User: The target is a bacterial PIN domain nuclease.

Target sequence: MRLLLDTQVALWWLTASPRLSKSSRELMVRSPCAVSVASVWEVDLKHRLGKLPIAPGRFRDEMRSAGATVLSVIDEHVLTRVKAAESHRDPFDRLLLSVAEAENFVLLTADTALIALGRQEPRLPIRNA

Starting minibinder: MDLLDIVLKKLGNTKFTEEEKVDIYFEFLRKFIKKHKTAIGYPKNEELYKSELEEFLKKVIKQ

Here is the predicted structure of the unmutated complex.
Amino acid sequence: MRLLLDTQVALWWLTASPRLSKSSRELMVRSPCAVSVASVWEVDLKHRLGKLPIAPGRFRDEMRSAGATVLSVIDEHVLTRVKAAESHRDPFDRLLLSVAEAENFVLLTADTALIALGRQEPRLPIRNA
Amino acid sequence: MDLLDIVLKKLGNTKFTEEEKVDIYFEFLRKFIKKHKTAIGYPKNEELYKSELEEFLKKVIKQ
Repeated sequence: MRLLLDTQVALWWLTASPRLSKSSRELMVRSPCAVSVASVWEVDLKHRLGKLPIAPGRFRDEMRSAGATVLSVIDEHVLTRVKAAESHRDPFDRLLLSVAEAENFVLLTADTALIALGRQEPRLPIRNA
Repeated sequence: MDLLDIVLKKLGNTKFTEEEKVDIYFEFLRKFIKKHKTAIGYPKNEELYKSELEEFLKKVIKQ
């Protein structure tokens, strides 16, 4: 299983947050992990708004040092459509799910709306963190 | 409370900027991982993380 981490899960990992479940931590240890540059951009937006003390360059570098692959955003990520997610309002979440589809990852997420979507559409590559 | 939150609070009454506190956290984290050969986000001993962080921060504050 190849994991794409959503932005929140990646931050929980870097900060050793107790919110990241033990089972998710164990899965991440034994699985190839990736983070998209889309998450780096989301970190940048949050950092600029004063909502996150970690700068986007730090996030990228620390994810790499932690052993995650940092994936560039390519045209196939943008062009891959996940029809079930078209009504989902968060554009970062939609892009991350498209990356997971295009690159054959399972999106590991704590987002309740994405988790609910995965329950409705079990074929979607979504795992609850 | 995550470990970064602990650093931000423990250093809250110091002259360090927020960026410097984040730098201090990641310096600790890299040293801890190297010393214990552990995976980030999967501490084998959560109490060891916390106790070593507190000792590290005591040294930082004394400077």

All structures and binding effects here come from computed models of the complex, not from measurements.

How does the first candidate, with binder mutations L3V and G41L, fare?

Expert: Predicted affinity decreases. In helix 1, V3 keeps leucine's backbone hydrogen bond to target T15 and its contact with target A16. In the loop, L41 reaches target A16 but loses glycine's backbone hydrogen bond to target R25, while its neighbors let go of target A66 and V29. The loop may need glycine's flexibility, though either mutation could be responsible.

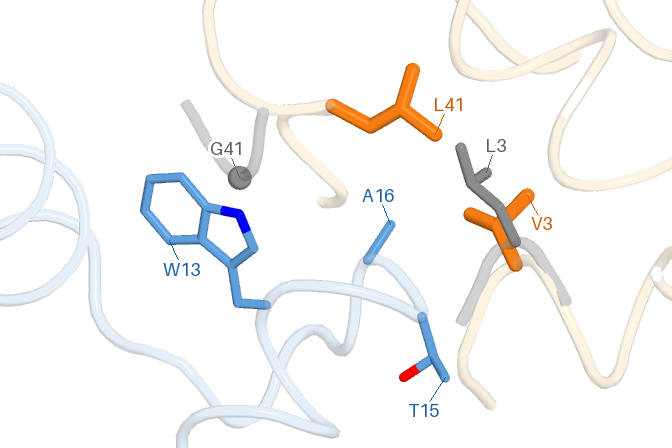
L3V and G41L near target W13, T15 and A16, with old side chains gray, new ones orange and target residues blue. Each close-up shows one of several predicted models, with close polar atoms joined by dashes; some don't hold up in repeat predictions, and the text doesn't count them.

User: What about L3I alone?

Expert: It underperforms badly in silico. Binder L8 gains a contact with target P53, but I3 only grazes target T15 and A16, and the backbone hydrogen bond is gone. Isoleucine, like valine, branches close to the backbone, which may be awkward where helix 1 lies against the target.

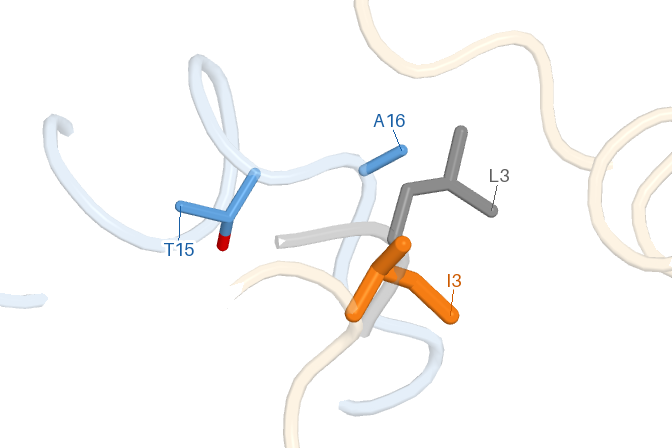
L3I beside target T15 and A16.

User: And D2H, in the loop before helix 1?

Expert: This candidate is inferior by the score. Aspartate hydrogen-bonds to target T15 and touches S17. Histidine leaves T15 for target S17 and P18, while binder M1 picks up target T15, L52 and P53. A bulky ring probably fits here less well than a short polar side chain.

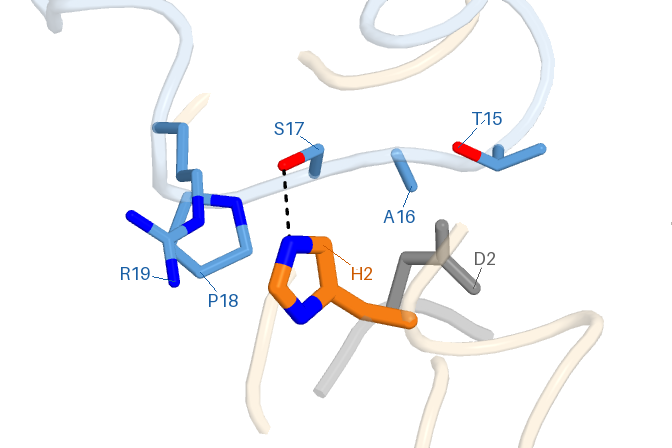
D2H with target T15 through R19.

User: What happens with L4W, Y25T and G41V together?

Expert: Predicted affinity drops sharply, and no reliable binding arrangement emerges. In the running best, L4 of helix 1 rests on target T15 and I54, Y25 of helix 2 hydrogen-bonds to the backbone of target L14, and loop residue G41 bonds to target R25. Threonine probably cannot match tyrosine's reach, but with three contact sites altered, the cause stays open.

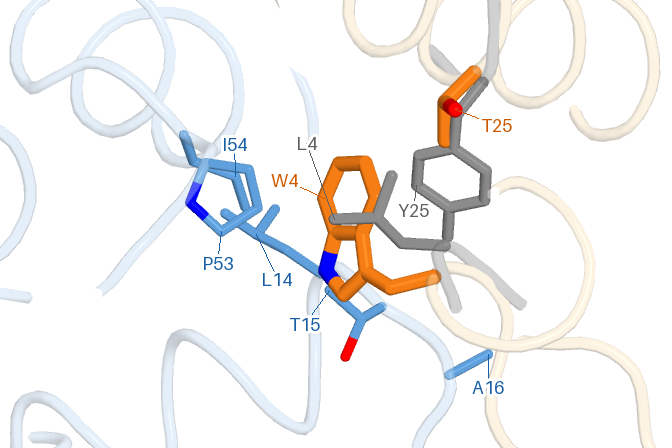
L4W and Y25T laid onto the earlier design's pose, near target L14, T15, P53 and I54.

User: Suppose L4W is paired with D2T.

Expert: The pair is predicted to destabilize the complex greatly. T2 still touches target T15 and S17, but without aspartate's hydrogen bond. W4 keeps target T15 and trades I54 for P53, and binder Y42 loses target V29. Tryptophan may be too large for leucine's place, although its effect is not isolated.

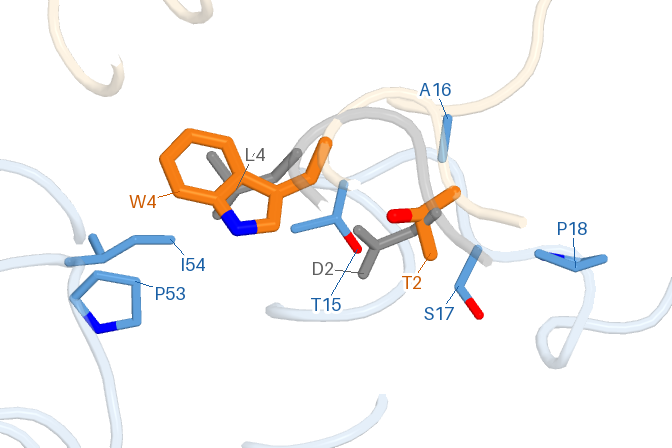
D2T and L4W near target T15, S17, P53 and I54.

User: How about L8I with F26K?

Expert: That is far inferior by the score, with no dependable placement on the target. Binder L8, in helix 1, only brushes target P53, whereas F26 in helix 2 nestles among target L14, I54, R58 and E62. Putting a charge in place of a ring against those nonpolar surfaces is the likelier cause.

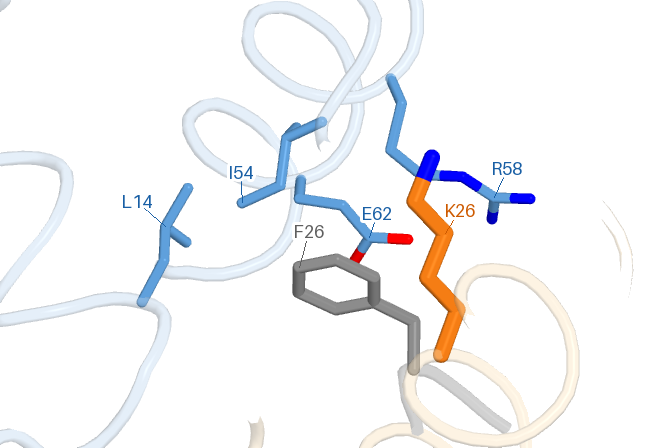
F26K laid onto the earlier design's pose, among target L14, I54, R58 and E62.

User: What do M1L, L3K and F26Y do?

Expert: Together they lower predicted affinity steeply and leave the binder's position uncertain. Terminal M1 hardly meets target P18, but L3 contacts target T15 and A16, and F26 covers the patch around target L14 and I54. Both of those nonpolar side chains gain polar groups, so either could matter.

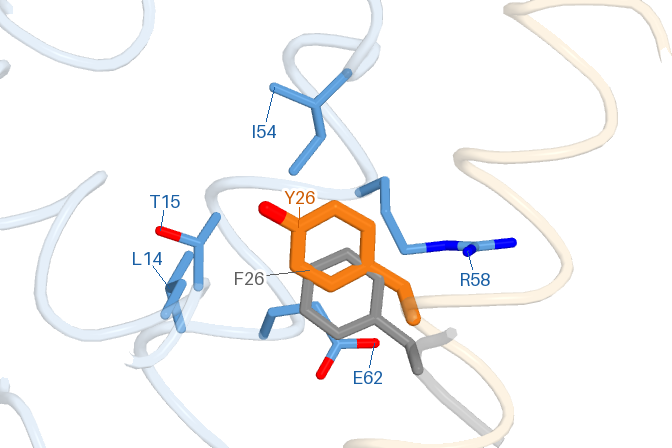
F26Y beside target L14, T15, I54, R58 and E62.

User: And L29K, in helix 2?

Expert: Predicted affinity increases, and this candidate becomes the running best. Leucine only skims target L14, and lysine only skims target W13 and L14. The larger differences lie elsewhere: binder L8 gains target P53, Y25 closes on target L14 and Y49 reaches target A16, while the loop's contacts with target A66 and V29 lapse. Lysine may suit the edge of the interface and let the binder settle differently.

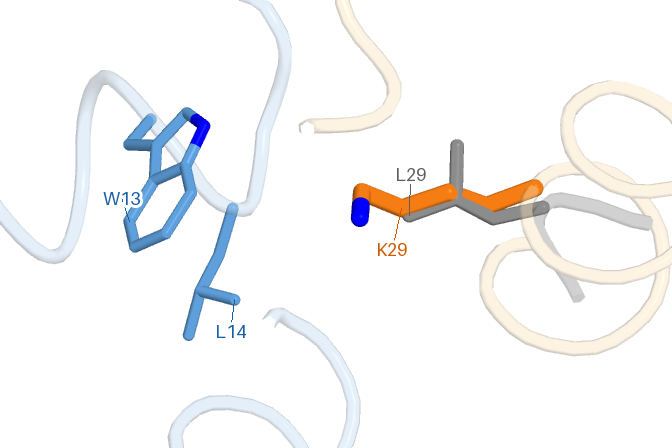
L29K next to target W13 and L14.

User: With K29 carried forward, what does D2K do?

Expert: It underperforms the running best in silico. Lysine still touches target T15 and S17 but lacks aspartate's hydrogen bond. Binder L4 and G41 gain backbone bonds to target T15 and R25, while Y49 loses target A16. As with histidine, a larger side chain seems a poor fit here.

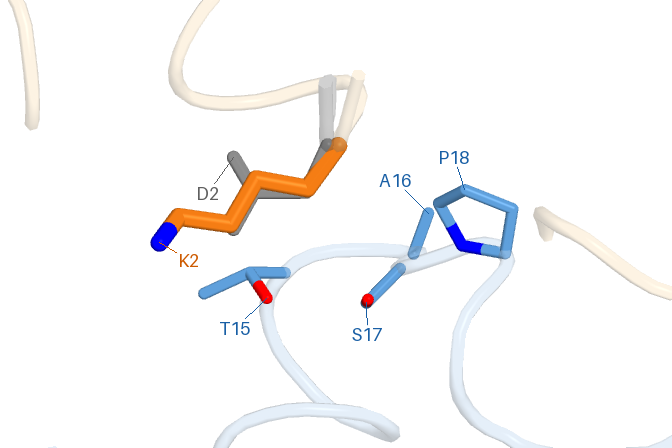
D2K alongside target T15, A16, S17 and P18.

User: What about L8D, I40L and Y42W?

Expert: The combination is predicted to destabilize the complex. D8 gives up leucine's contact with target P53. In the loop, L40 keeps target W13 and V29 but loses R25, and W42 adds target W13 and L20 to tyrosine's contacts. Binder E46 gains a salt bridge with target R25, but E18 and Y25 lose packing against target P53 and L14. Weaker nonpolar contact along the helices may outweigh the gains.

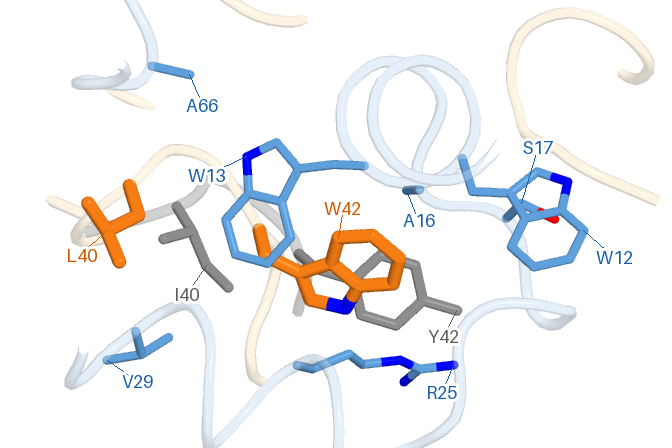
Y42W and I40L near target W13, A16, S17, R25 and V29.

User: How does N13E compare?

Expert: Predicted affinity is essentially unchanged, so the running best stays. This binder position lies in the loop between helices 1 and 2, and neither asparagine nor glutamate makes lasting contact with the target. The added charge presumably just faces water.

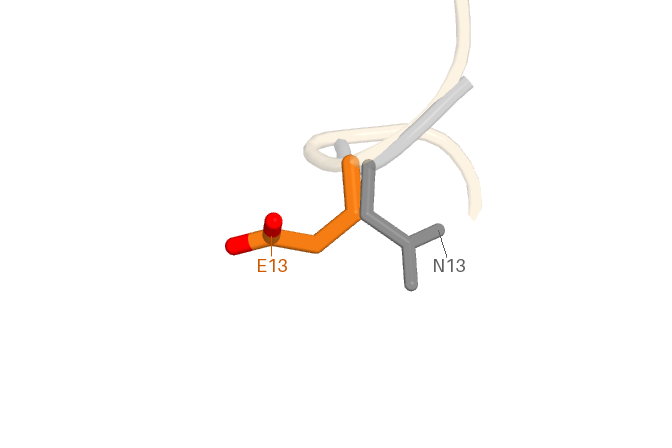
N13E, with no target residue close enough to be drawn.

User: And E18I, F26I and A39I?

Expert: This candidate falls far behind in silico, with no trustworthy docked structure. Binder E18, in helix 2, normally touches target P53, while loop residue A39 has no regular partner. Isoleucine keeps position 26 nonpolar but probably cannot span target L14, I54, R58 and E62 as a flat ring does. The other mutations may contribute.

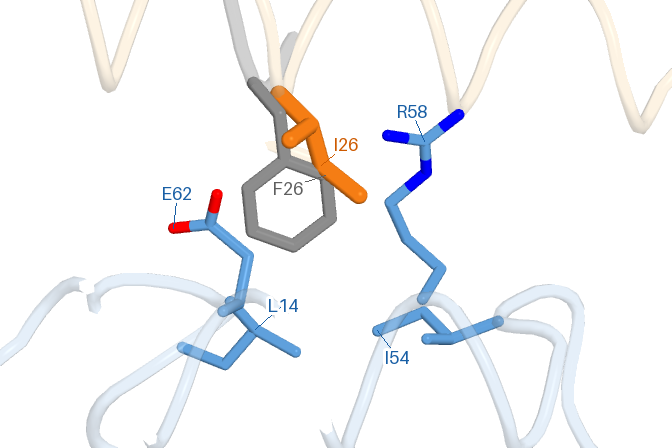
F26I among target L14, I54, R58 and E62.

User: What if F26Y is the only mutation?

Expert: Predicted affinity decreases drastically, and the binder again has no reliable placement. One added hydroxyl is therefore enough. The site formed by target L14, I54, R58 and E62 seems to fit phenylalanine closely, with no room or suitable partner for a polar tip.

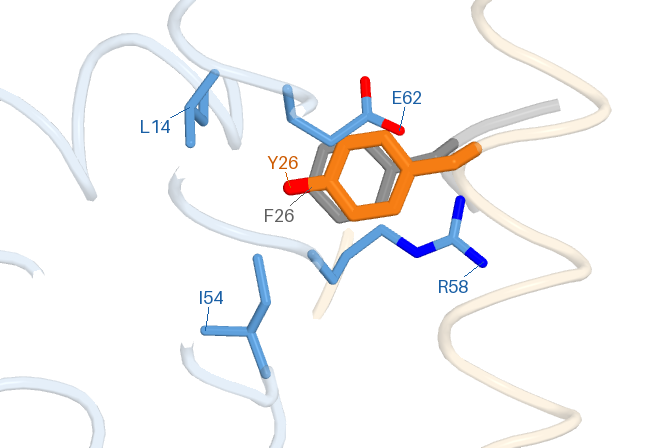
F26Y facing target L14, I54, R58 and E62.

User: What does L4A do in helix 1?

Expert: It is predicted to destabilize the complex severely. Leucine lies against target T15 and I54, whereas alanine scarcely reaches T15, and the binder shifts. New contacts form with target T15, I54 and A66, but binder L8 and E18 lose target P53, and F26 loses target R58. Leucine's size probably helps seat the helices, since neither alanine nor the tryptophan candidates do as well.

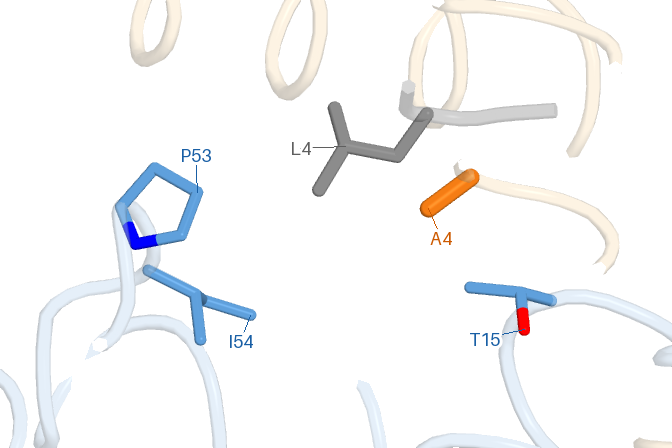
L4A near target T15, P53 and I54.

User: How do V22N, D23W and F26H fare, all in helix 2?

Expert: They are much inferior by the score, and no convincing complex is predicted. They replace valine's nonpolar contact with target P53, aspartate's salt bridge to target R58, and the phenyl ring on target L14 and I54. Histidine is smaller and more polar than phenylalanine, but any of these changes could hurt.

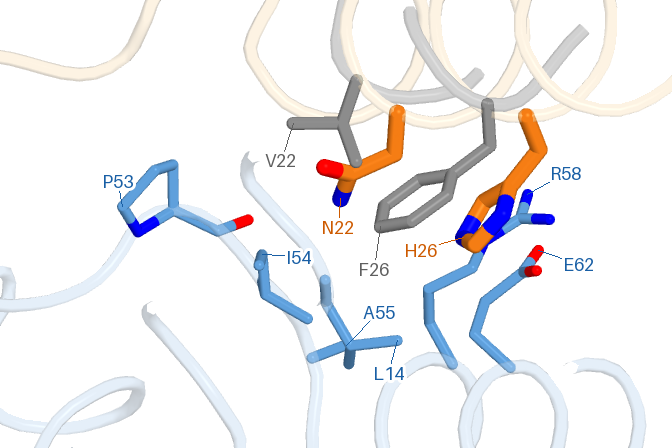
F26H and V22N laid onto the earlier design's pose, near target L14, P53, I54, R58 and E62.

User: What about D2S, L3A and K50Y?

Expert: This candidate outperforms the running best in silico and replaces it. S2 touches target T15 without aspartate's hydrogen bond, so that bond is not essential. A3 keeps both the backbone bond to target T15 and the contact with A16. In helix 3, where K50 has no steady partner, Y50 hydrogen-bonds to the backbone of target A16.

Binder M1, I6 and V22 also gain target S17, P18 and I54, respectively, although L4 and L8 lose their packing. Small residues at the start of the chain and a new tyrosine anchor may both help, but no mutation can be credited separately.

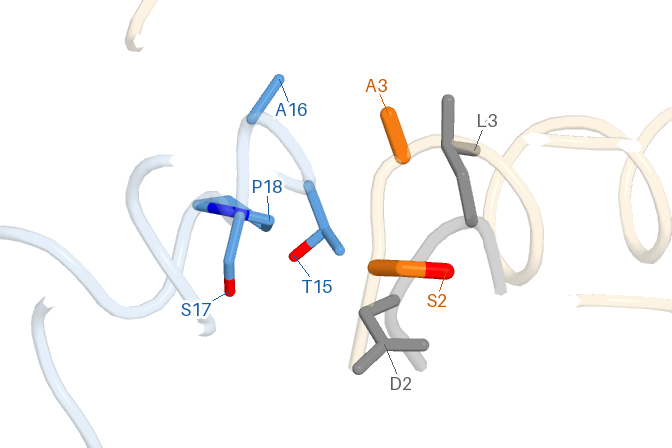
D2S and L3A beside target T15, A16, S17 and P18.

User: On that background, what do E18Y, Y42W and Y49W do?

Expert: Predicted affinity decreases by a wide margin. Y18 still touches target P53, and W49 in helix 3 still touches target A16. In the loop, W42 keeps target A16 and R25 but exchanges W13 and L20 for S17 and P18. Contacts also reshuffle near the binder's first residues. The larger rings may crowd the site, though the contacts do not clearly explain so large a drop.

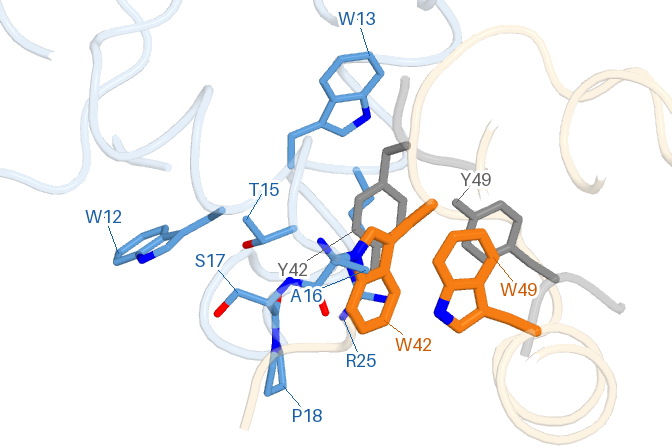
Y42W and Y49W near target W13, A16, S17, P18 and R25.

User: And E18Q with I40L?

Expert: The pair is predicted to stabilize the complex and becomes the running best. Q18 keeps glutamate's contact with target P53 without the charge, and L40 rests against target A66, which isoleucine only grazes. Binder L4 regains target T15 and I54, and S2 reaches target S17, while M1, A3 and I6 lose contacts with target S17, A16 and P18. A neutral residue beside proline and a better-fitting loop are both plausible reasons. I40L also appears in an earlier candidate that underperforms, so its own value is uncertain.

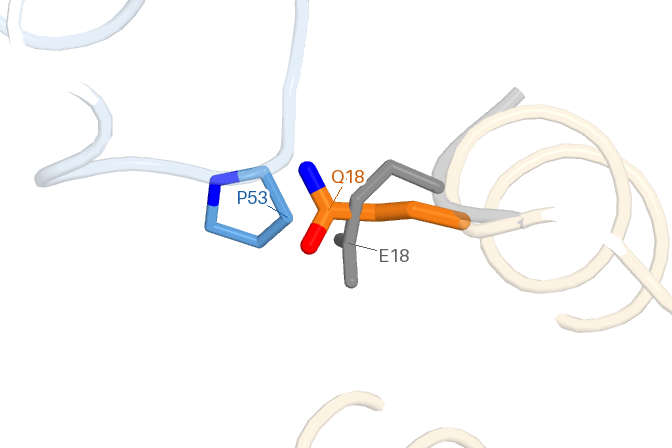
E18Q beside target P53, with the old binder laid onto the new pose.

User: Which design is best overall, and what does this target want from a binder?

Expert: The best carries D2S, L3A, E18Q, L29K, I40L and K50Y. It is far superior to the start by the score, and its interface is predicted with confidence.

Final sequence: MSALDIVLKKLGNTKFTQEEKVDIYFEFKRKFIKKHKTALGYPKNEELYYSELEEFLKKVIKQ

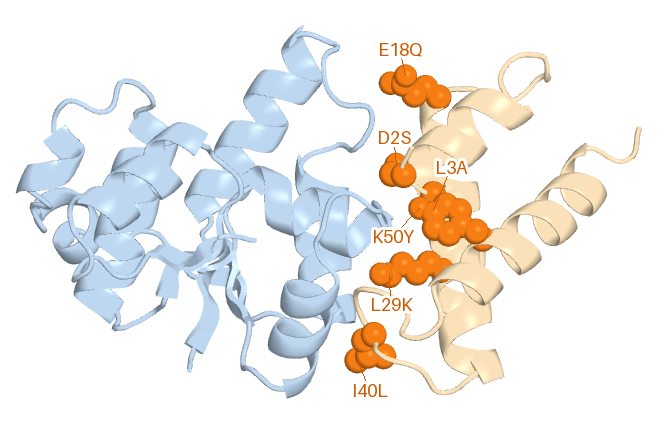
The whole final complex, with the target pale blue, the binder pale orange and side chains that differ from the start as orange spheres.

The predictions favor a nonpolar center, with binder F26 on target L14 and I54, binder L4 on target T15 and I54, and binder L8, Q18 and V22 around target P53. Beside it, binder D23 and R30 form salt bridges with target R58 and E62, and binder Y25 hydrogen-bonds to the backbone of target L14. Lysine is preferred to leucine at binder position 29.

The target's T15 to S17 stretch is met by small binder residues, S2 and A3, and by tyrosines. Binder Y49 touches target A16, Y50 bonds to its backbone, and Y42 hydrogen-bonds to target A16, S17 and R25. Binder E46 also pairs with target R25, and L40 covers target A66.

The predictions most clearly disfavor replacing binder F26, even with tyrosine, shrinking L4 to alanine, putting isoleucine at position 3, or putting histidine or lysine at position 2. Tryptophan at binder positions 4 or 42 and replacements of G41 also look unfavorable, though that evidence comes only from combined mutations.